The target is a DUF2129 domain-containing protein from Thermoplasmata, or possibly one domain of it.

Target sequence: MVVKEIVGRHRYILFYTNEMGKNEIVRRIKKYGDSIKLAFYNGKYGIVKIPHKEKEQVIGFLRNVGIETIKTSGTIKKLKKLISSSLQA

Starting nanobody, numbered sequentially along the chain: QVQLQESGGGLVQPGGSLRLSCAASGSLSSSDYVGWYRQVPGKERELVATILSDGGTRFADSARGRFTISRGNAKNTVYLQMNNLKPEDTAVYYCWSLRIGRGLYDTWGQGTQVTVSS

Folding the sequences together gives this model.
């Protein structure tokens, strides 16, 4: 129970790229290492899943490789809601 | 929705400087992010610099140390000062803003060409 939650602790980071290709995003995040997982991407906004302890390091890394980070959350649902509420509702 | 118009692009020699301006049709003070992207033909549009509503600034590696971003005295203007320009800085530069409200609302300018060449 507690062990499962500790092992699975993670954060989600919403990022913005305006039409960067998915393969290019994957290529850039691989430069950080293997702990970043691309969890969602619609061609404009994306979400990465990361270990909780690496949050600040990943935010700095993404900025340095030209990917703007917008918001972090403990749940992917909050970030997806923000994306789905954008434009043309 | 705010409309954005860039100006200040042109031809400059390596080592030179340019100042890009972004004029908005309304106030940018309600925008959470205002900044600049650039695009080389055939490549992805890439972040250059961002200024946040609290005045904080962010830069991509390619711009850090050479470029600065600032707001004008009027609430509808943002500047990109580009120093020590290199041929690889040649691109179309776009002004961009993002407002975080109920959803995410972005807008783009038309772009201004910067050419760094001997």
């Amino acid at each position: 129970m507690v062990v499962k939650e500790i092992v699975g602790r993670h954060r989600y980071i919403l990022f913005y790229t305006n039409e960067m290709g998915k393969n290019e995003i994957v290529r850039r995040i691989k430069k950080y290492g293997d702990s970043i997982k691309l969890a969602f991407y619609n061609g404009k906004y994306g979400i990465v899943k990361i270990p909780h302890k690496e949050k600040e390091q990943v935010i700095g890394f993404l900025r340095n490789v030209g990917i703007e980070t917008i918001k972090t959350s403990g749940t992917i649902k909050k970030l997806k809601k923000l994306i789905s509420s954008s434009l043309q509702a | 929705q705010v409309q954005l118009q860039e100006s200040g692009g042109g031809l400059v020699q390596p080592g030179g400087s340019l100042r890009l301006s972004c004029a908005a049709s309304g106030s940018l003070s309600s925008s959470d992010y205002v900044g600049w992207y650039r695009q080389v033909p055939g490549k992805e549009r890439e972040l250059v610099a961002t200024i946040l509503s609290d005045g904080g600034t962010r830069f991509a590696d390619s711009a850090r140390g050479r470029f600065t971003i600032s707001r004008g005295n009027a609430k509808n203007t943002v500047y990109l000062q580009m120093n020590n320009l290199k041929p690889e800085d040649t691109a179309v530069y776009y002004c961009w803003s993002l407002r975080i409200g109920r959803g995410l609302y972005d807008t783009w300018g038309q772009g201004t060409q910067v050419t760094v060449s001997s």

All structures and binding effects described here come from computation, and none has been measured.

The first trial makes two changes to the nanobody, Phe59→Pro in CDR2 and Leu104→Asp in CDR3. The variant is predicted to bind much more weakly, and it cannot be placed reliably on the target. In the starting design, Phe59 only grazes the target's Arg63 and Asn64, whereas Leu104 rests against the target's Tyr45 and Leu82 and hydrogen bonds through its backbone to Ser86. Aspartate would bring a charge into those greasy surroundings, and proline could distort the backbone at 59. Either might explain the loss.

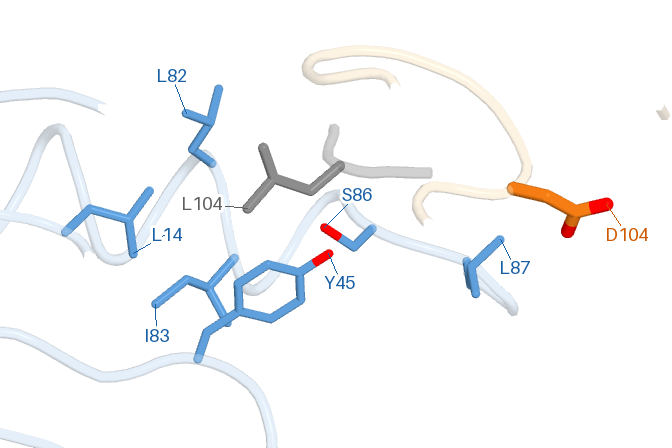
Leu104→Asp laid onto the earlier design's pose near the target's Tyr45, Leu82 and Ser86, with the old side chain gray, the new one orange and target residues blue. Dashes in these pictures mark polar contacts in a single prediction; some don't hold up in repeat predictions, and the text doesn't count them.

The second trial pairs Arg102→Thr with Leu104→Phe, both in CDR3. Predicted binding is much weaker, with no dependable binding position. Arg102 makes only glancing contact with the target's Leu82 and Ser85, so Leu104 seems to have more to lose. Phenylalanine is still hydrophobic, but its broad, rigid ring may not fit where leucine does. An effect of removing the arginine cannot be excluded.

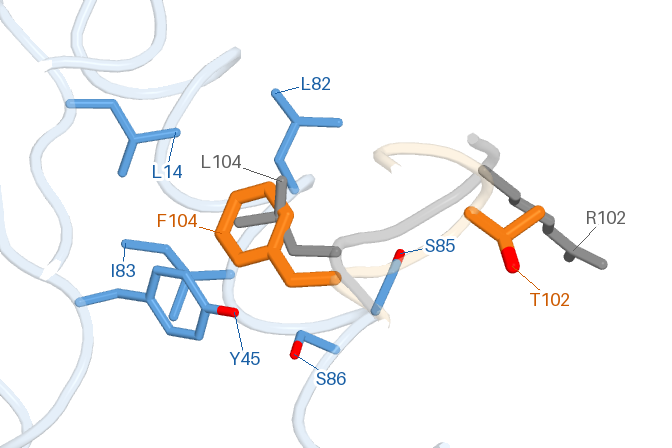
Arg102→Thr and Leu104→Phe beside the target's Tyr45, Leu82, Ser85 and Ser86.

Gly103→Ser and Tyr105→His come next, in the same loop. This design is predicted to bind about as tightly as the starting one. Gly103 skims the target's Leu82, Ser85 and Ser86, and the serine replacing it sits more closely against Ser85 and Ser86. Neither tyrosine nor histidine at 105 keeps hold of the target. The added contact brings no evident benefit, and the starting design remains the best design so far.

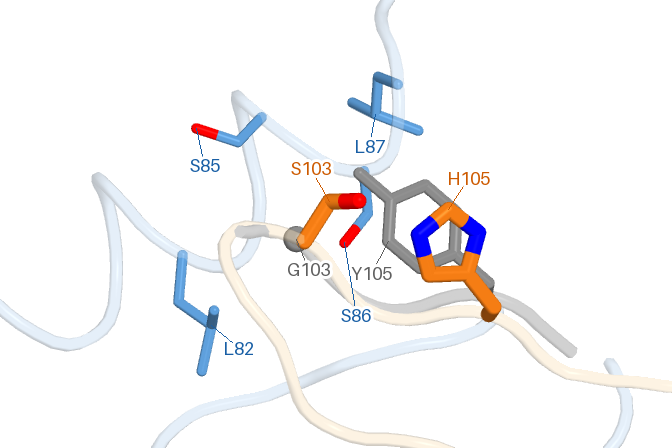
Gly103→Ser and Tyr105→His with the target's Leu82, Ser85, Ser86 and Leu87.

The fourth trial changes Leu52→Lys in CDR2. Predicted binding is essentially unchanged. Neither side chain makes a lasting contact with the target in this design, which probably explains why swapping a hydrophobic group for a charge matters so little. The change is not kept.

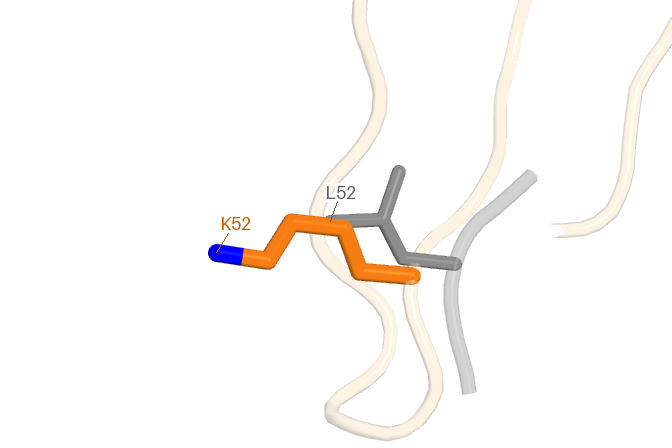
Leu52→Lys, with no target residue close enough to be drawn.

With Asp32→Thr in CDR1 and Gly103→Ser in CDR3, the nanobody is predicted to bind more weakly. Its placement becomes uncertain, even though Asp32 has no regular partner on the target. Since Ser103 was tolerated alongside His105, suspicion falls on position 32. The aspartate may help shape the nanobody's own loops, but the contacts with the target do not explain the result.

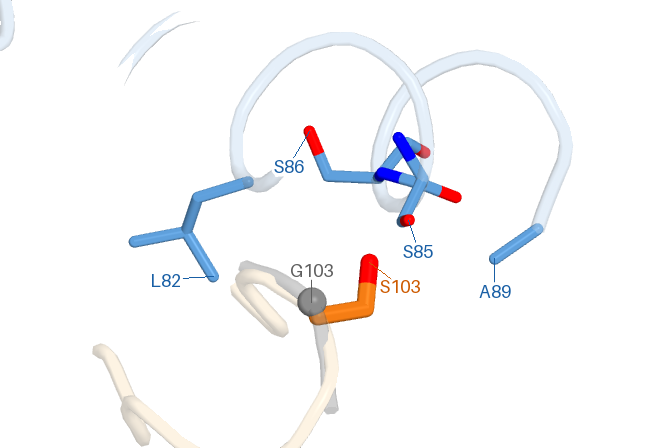
Gly103→Ser near the target's Leu82, Ser85, Ser86 and Ala89.

The sixth trial, Arg58→Ala in CDR2, leaves predicted binding about the same. Arg58 forms a salt bridge with the target's Glu68, but it also lies against the target's Arg63, bringing like charges together. Alanine gives up both the attraction and the repulsion and only brushes Arg63, while the nanobody's framework residue Arg45 gains contact with the target's Asn18. These effects may roughly cancel, and Arg58 stays.

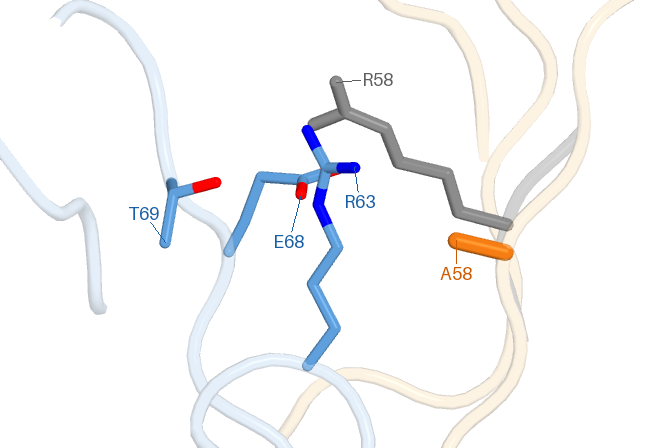
Arg58→Ala with the target's Arg63, Glu68 and Thr69.

Leu104→Glu is then tried by itself. The nanobody is predicted to bind more weakly, and no trustworthy arrangement of the complex emerges. Here the loss can be assigned to position 104. Leucine can shed water and settle against the target's Tyr45 and Leu82, whereas a carboxylate is costly to bury without a compensating partner. The likely lesson is that this patch needs a nonpolar side chain.

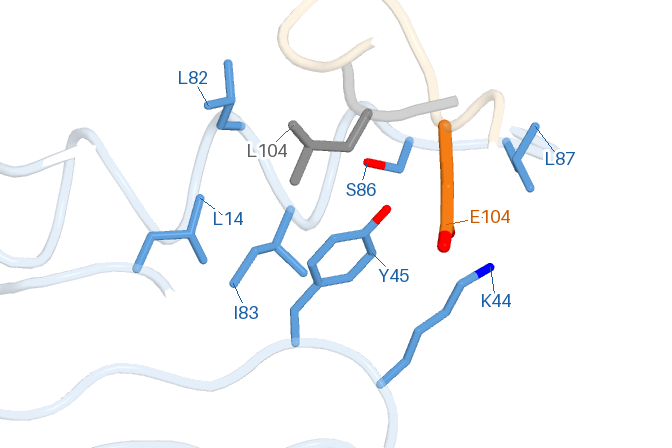
Leu104→Glu laid onto the earlier design's pose, among target residues including Lys44, Tyr45, Leu82 and Ile83.

The eighth trial combines Ile100→Pro and Leu104→Asn in CDR3. Binding is predicted to be far weaker, and the variant finds no well-defined position. Ile100 normally leans on the target's Ile70, so both changes disturb hydrophobic contacts. Proline restricts the loop's backbone, and asparagine, although uncharged and close to leucine in size, offers a polar amide to Tyr45 and Leu82. Their separate contributions are unknown.

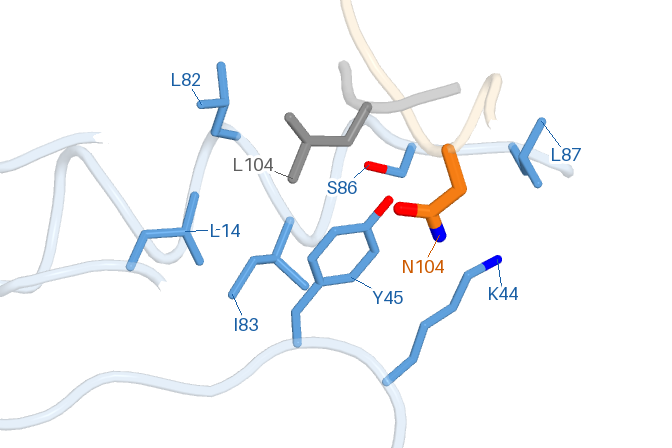
Leu104→Asn laid onto the earlier design's pose, near the target's Leu14, Tyr45, Leu82 and Ile83.

Further along CDR3 comes Asp106→Gln. This variant is predicted to bind more weakly. Asp106 lies against the target's Tyr16, hydrogen bonds to it and forms a salt bridge with the target's Lys44. Glutamine can still make hydrogen bonds, but it is longer and neutral. Its contacts cannot be read because the modelled complex is unreliable, though losing the charge opposite Lys44 is a plausible cause.

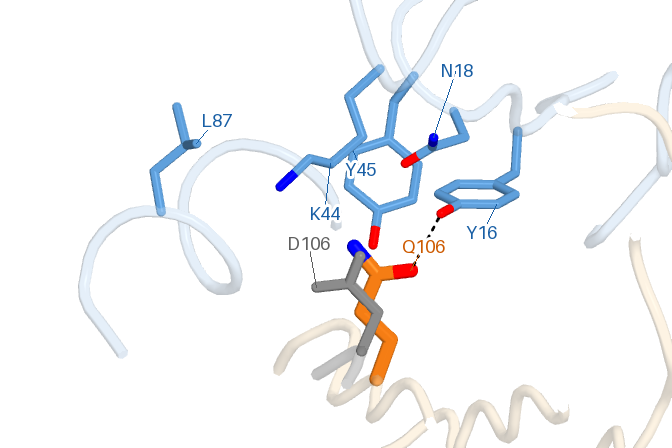
Asp106→Gln with the target's Tyr16, Asn18, Lys44 and Tyr45.

In the tenth trial, Tyr105→Leu makes no clear difference to predicted binding. The tyrosine does not engage the target, and leucine just reaches Ala89 at the end of the target chain. Together with the earlier histidine, this suggests that position 105 is permissive, even though its neighbors on both sides are sensitive. The starting design is still the best design so far.

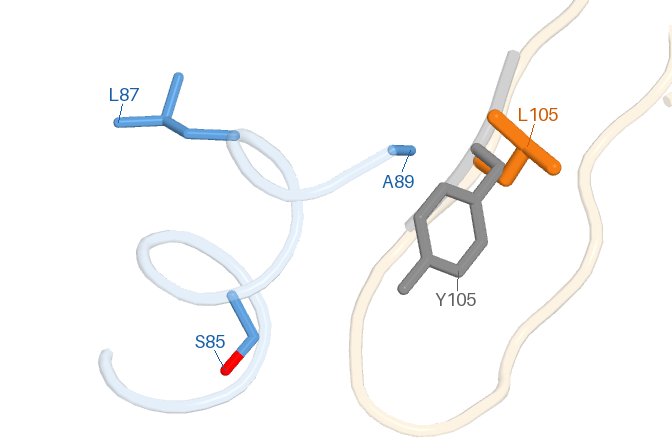
Tyr105→Leu near the target's Ser85, Leu87 and Ala89.

Combining Leu98→Gln with Tyr105→Leu, both in CDR3, gives a design predicted to bind much more weakly. It has no convincing placement on the target. Because Leu105 alone was neutral, the change at 98 is the probable cause. Leu98 sits against Ile70 on a target strand, and a polar amide would be a poor partner for that hydrocarbon side chain.

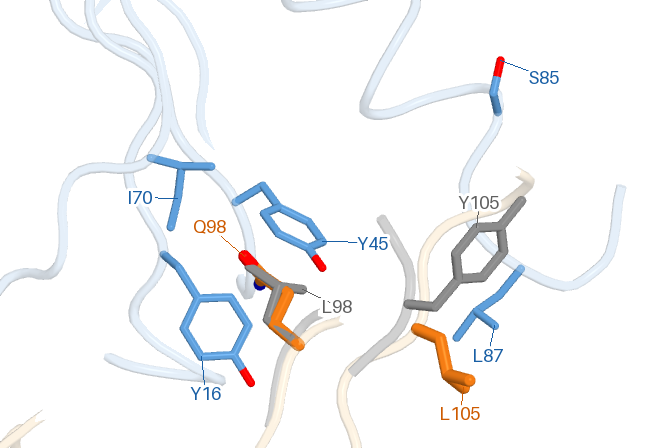
Leu98→Gln and Tyr105→Leu laid onto the earlier design's pose, with target residues including Tyr16, Tyr45 and Ile70.

The twelfth trial joins Tyr33→Asn in CDR1 to Leu52→Lys in CDR2. The pair is predicted to bind more tightly and becomes the best design so far. Tyr33 lay across the target's Glu68 and Ile70 and hydrogen bonded to the backbone of Thr69 and Ile70. The smaller asparagine hydrogen bonds to Glu68 instead, and Lys52 now lightly touches Thr69 and Ile70.

The interface also shifts elsewhere. The nanobody's Leu98 gains contact with the target's Tyr45, while its framework residues Glu44, Glu46 and Asp61 lose polar links to the target's Gly21, Arg28 and Asn64, respectively. Removing the bulky ring may let the nanobody sit differently. Lys52 alone was neutral, which points to Asn33, either by itself or together with the lysine.

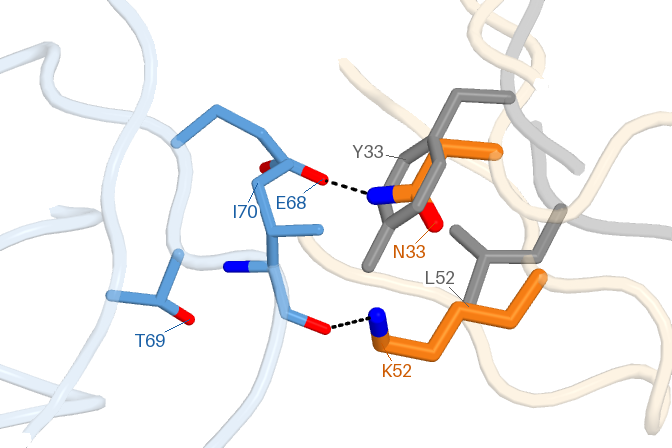
Tyr33→Asn and Leu52→Lys beside the target's Glu68, Thr69 and Ile70.

On that background, Gly56→Asp and Thr57→Asp are made in CDR2. Tighter binding is predicted, and both changes are carried forward. Neither original residue held on to the target. Asp56 now forms a salt bridge and a backbone hydrogen bond with Arg63 on a target helix, while Asp57 only grazes that arginine. The nanobody's Thr50 also gains a hydrogen bond to Arg63, and its Asn33 and Lys52 gain hydrogen bonds to the target's Thr69. Negative charge plausibly suits a loop that carries Lys52 and Arg58 close to a target arginine. Asp56 has the more direct role, but neither aspartate is tested alone.

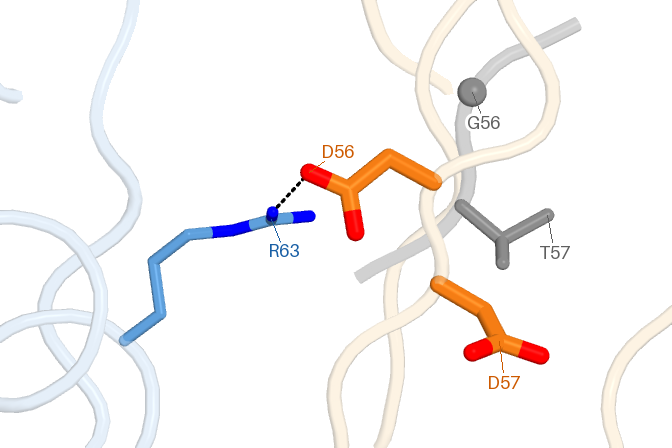
Gly56→Asp and Thr57→Asp with the target's Arg63.

The fourteenth trial adds Phe59→Ala in CDR2. The nanobody is predicted to bind much more tightly, making this the best design so far. The local contacts hardly explain it, since phenylalanine only brushed the target's Arg63 and Asn64, and alanine brushes Asn64. Elsewhere, the nanobody's Thr50 gains a backbone hydrogen bond with Arg63, its Arg58 meets the target's Gly60 and its Arg45 meets Asn18, while its Leu98 loses contact with Tyr16. A smaller side chain may let CDR2 settle against the helix. The earlier proline at 59 came with Asp104, so it is no fair test of that idea.

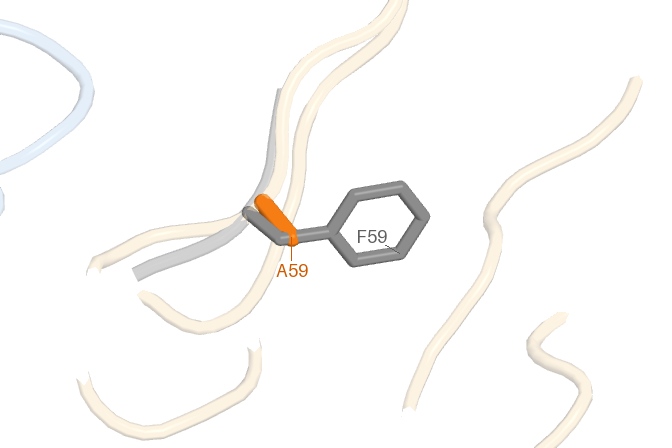
Phe59→Ala, with no target residue near enough to be shown.

Asp56→Ile in CDR2 and Leu104→Ile in CDR3 follow. Compared with the best design so far, this variant is predicted to bind far more weakly. Isoleucine at 56 loses the salt bridge and backbone hydrogen bond with the target's Arg63. Leu104 by now nestles among the target's Leu14, Tyr45, Leu82 and Ile83. Isoleucine, which branches closer to the backbone, keeps Tyr45, Leu82 and the hydrogen bond to Ser86 but loses Leu14 and Ile83. The nanobody's Arg58 also loses a hydrogen bond to Asn64, and its Leu98 parts from Tyr45. Either change could be responsible, and neither is kept.

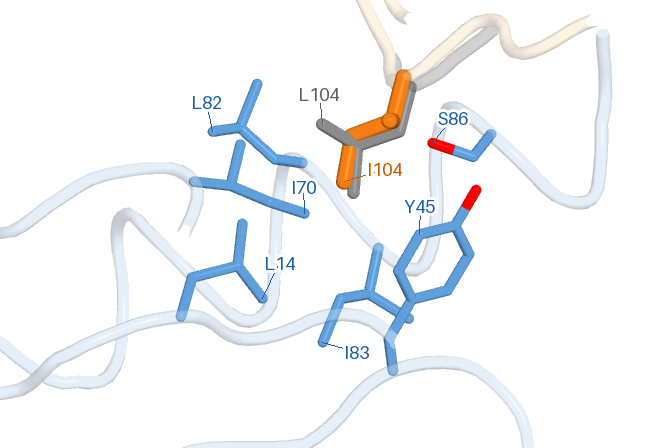
Leu104→Ile among the target's Leu14, Tyr45, Leu82, Ile83 and Ser86.

The sixteenth trial is Lys52→Phe in CDR2. Much weaker binding is predicted. Despite lying near the like-charged Arg63 of the target, Lys52 hydrogen bonds to both the side chain and the backbone of the target's Thr69. Phenylalanine presses against Arg63, Glu68 and Thr69, but its ring cannot make those bonds. The nanobody's Thr50 and Asp56 also lose their hydrogen bonds to Arg63, and a new salt bridge from its Asp54 to Arg63 does not make up the difference. Leucine and lysine were interchangeable in the starting design, so position 52 seems to matter only once the surrounding changes bring it into this polar network.

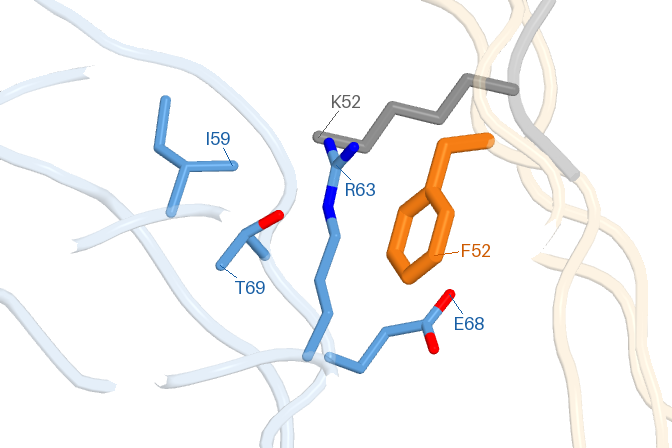
Lys52→Phe with the target's Ile59, Arg63, Glu68 and Thr69.

The best design overall comes from the fourteenth trial and carries Tyr33→Asn, Leu52→Lys, Gly56→Asp, Thr57→Asp and Phe59→Ala. It is predicted to bind much more tightly than the starting nanobody, and its interface is modelled with confidence.

Final sequence: QVQLQESGGGLVQPGGSLRLSCAASGSLSSSDNVGWYRQVPGKERELVATIKSDGDDRAADSARGRFTISRGNAKNTVYLQMNNLKPEDTAVYYCWSLRIGRGLYDTWGQGTQVTVSS

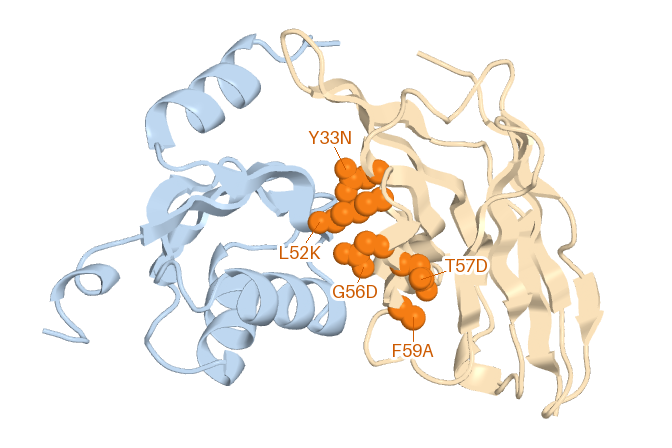
The final complex, with the target pale blue, the nanobody pale orange and the side chains that differ from the start shown as orange spheres.

Against this target, the predictions favor a hydrophobic CDR3 working alongside a polar CDR1 and CDR2. The patch formed by the target's Leu14, Tyr45, Leu82 and Ile83 is best served by leucine at nanobody position 104, as every variant replacing it is predicted to bind more weakly, although only glutamate is tried alone. Nonpolar Leu98 and Ile100 cover the target's Ile70. Asp106 supplies a negative charge for the target's Lys44 and joins Trp96 and Tyr37 around the target's Tyr16.

At the target's Arg63, Glu68 and Thr69, the predictions favor hydrogen bonding and complementary charge, provided by the nanobody's Asn33, Thr50, Lys52 and Asp56, with a small alanine at 59. Positions 103 and 105 appear tolerant but offer no predicted gain. The predictions argue against polar side chains at 98 or 104, removing the charge at 106, and placing an aromatic ring at 52 once the polar network has formed. They also suggest caution with hydrophobic replacements for Asp56 and with changes to Asp32, which may matter without touching the target.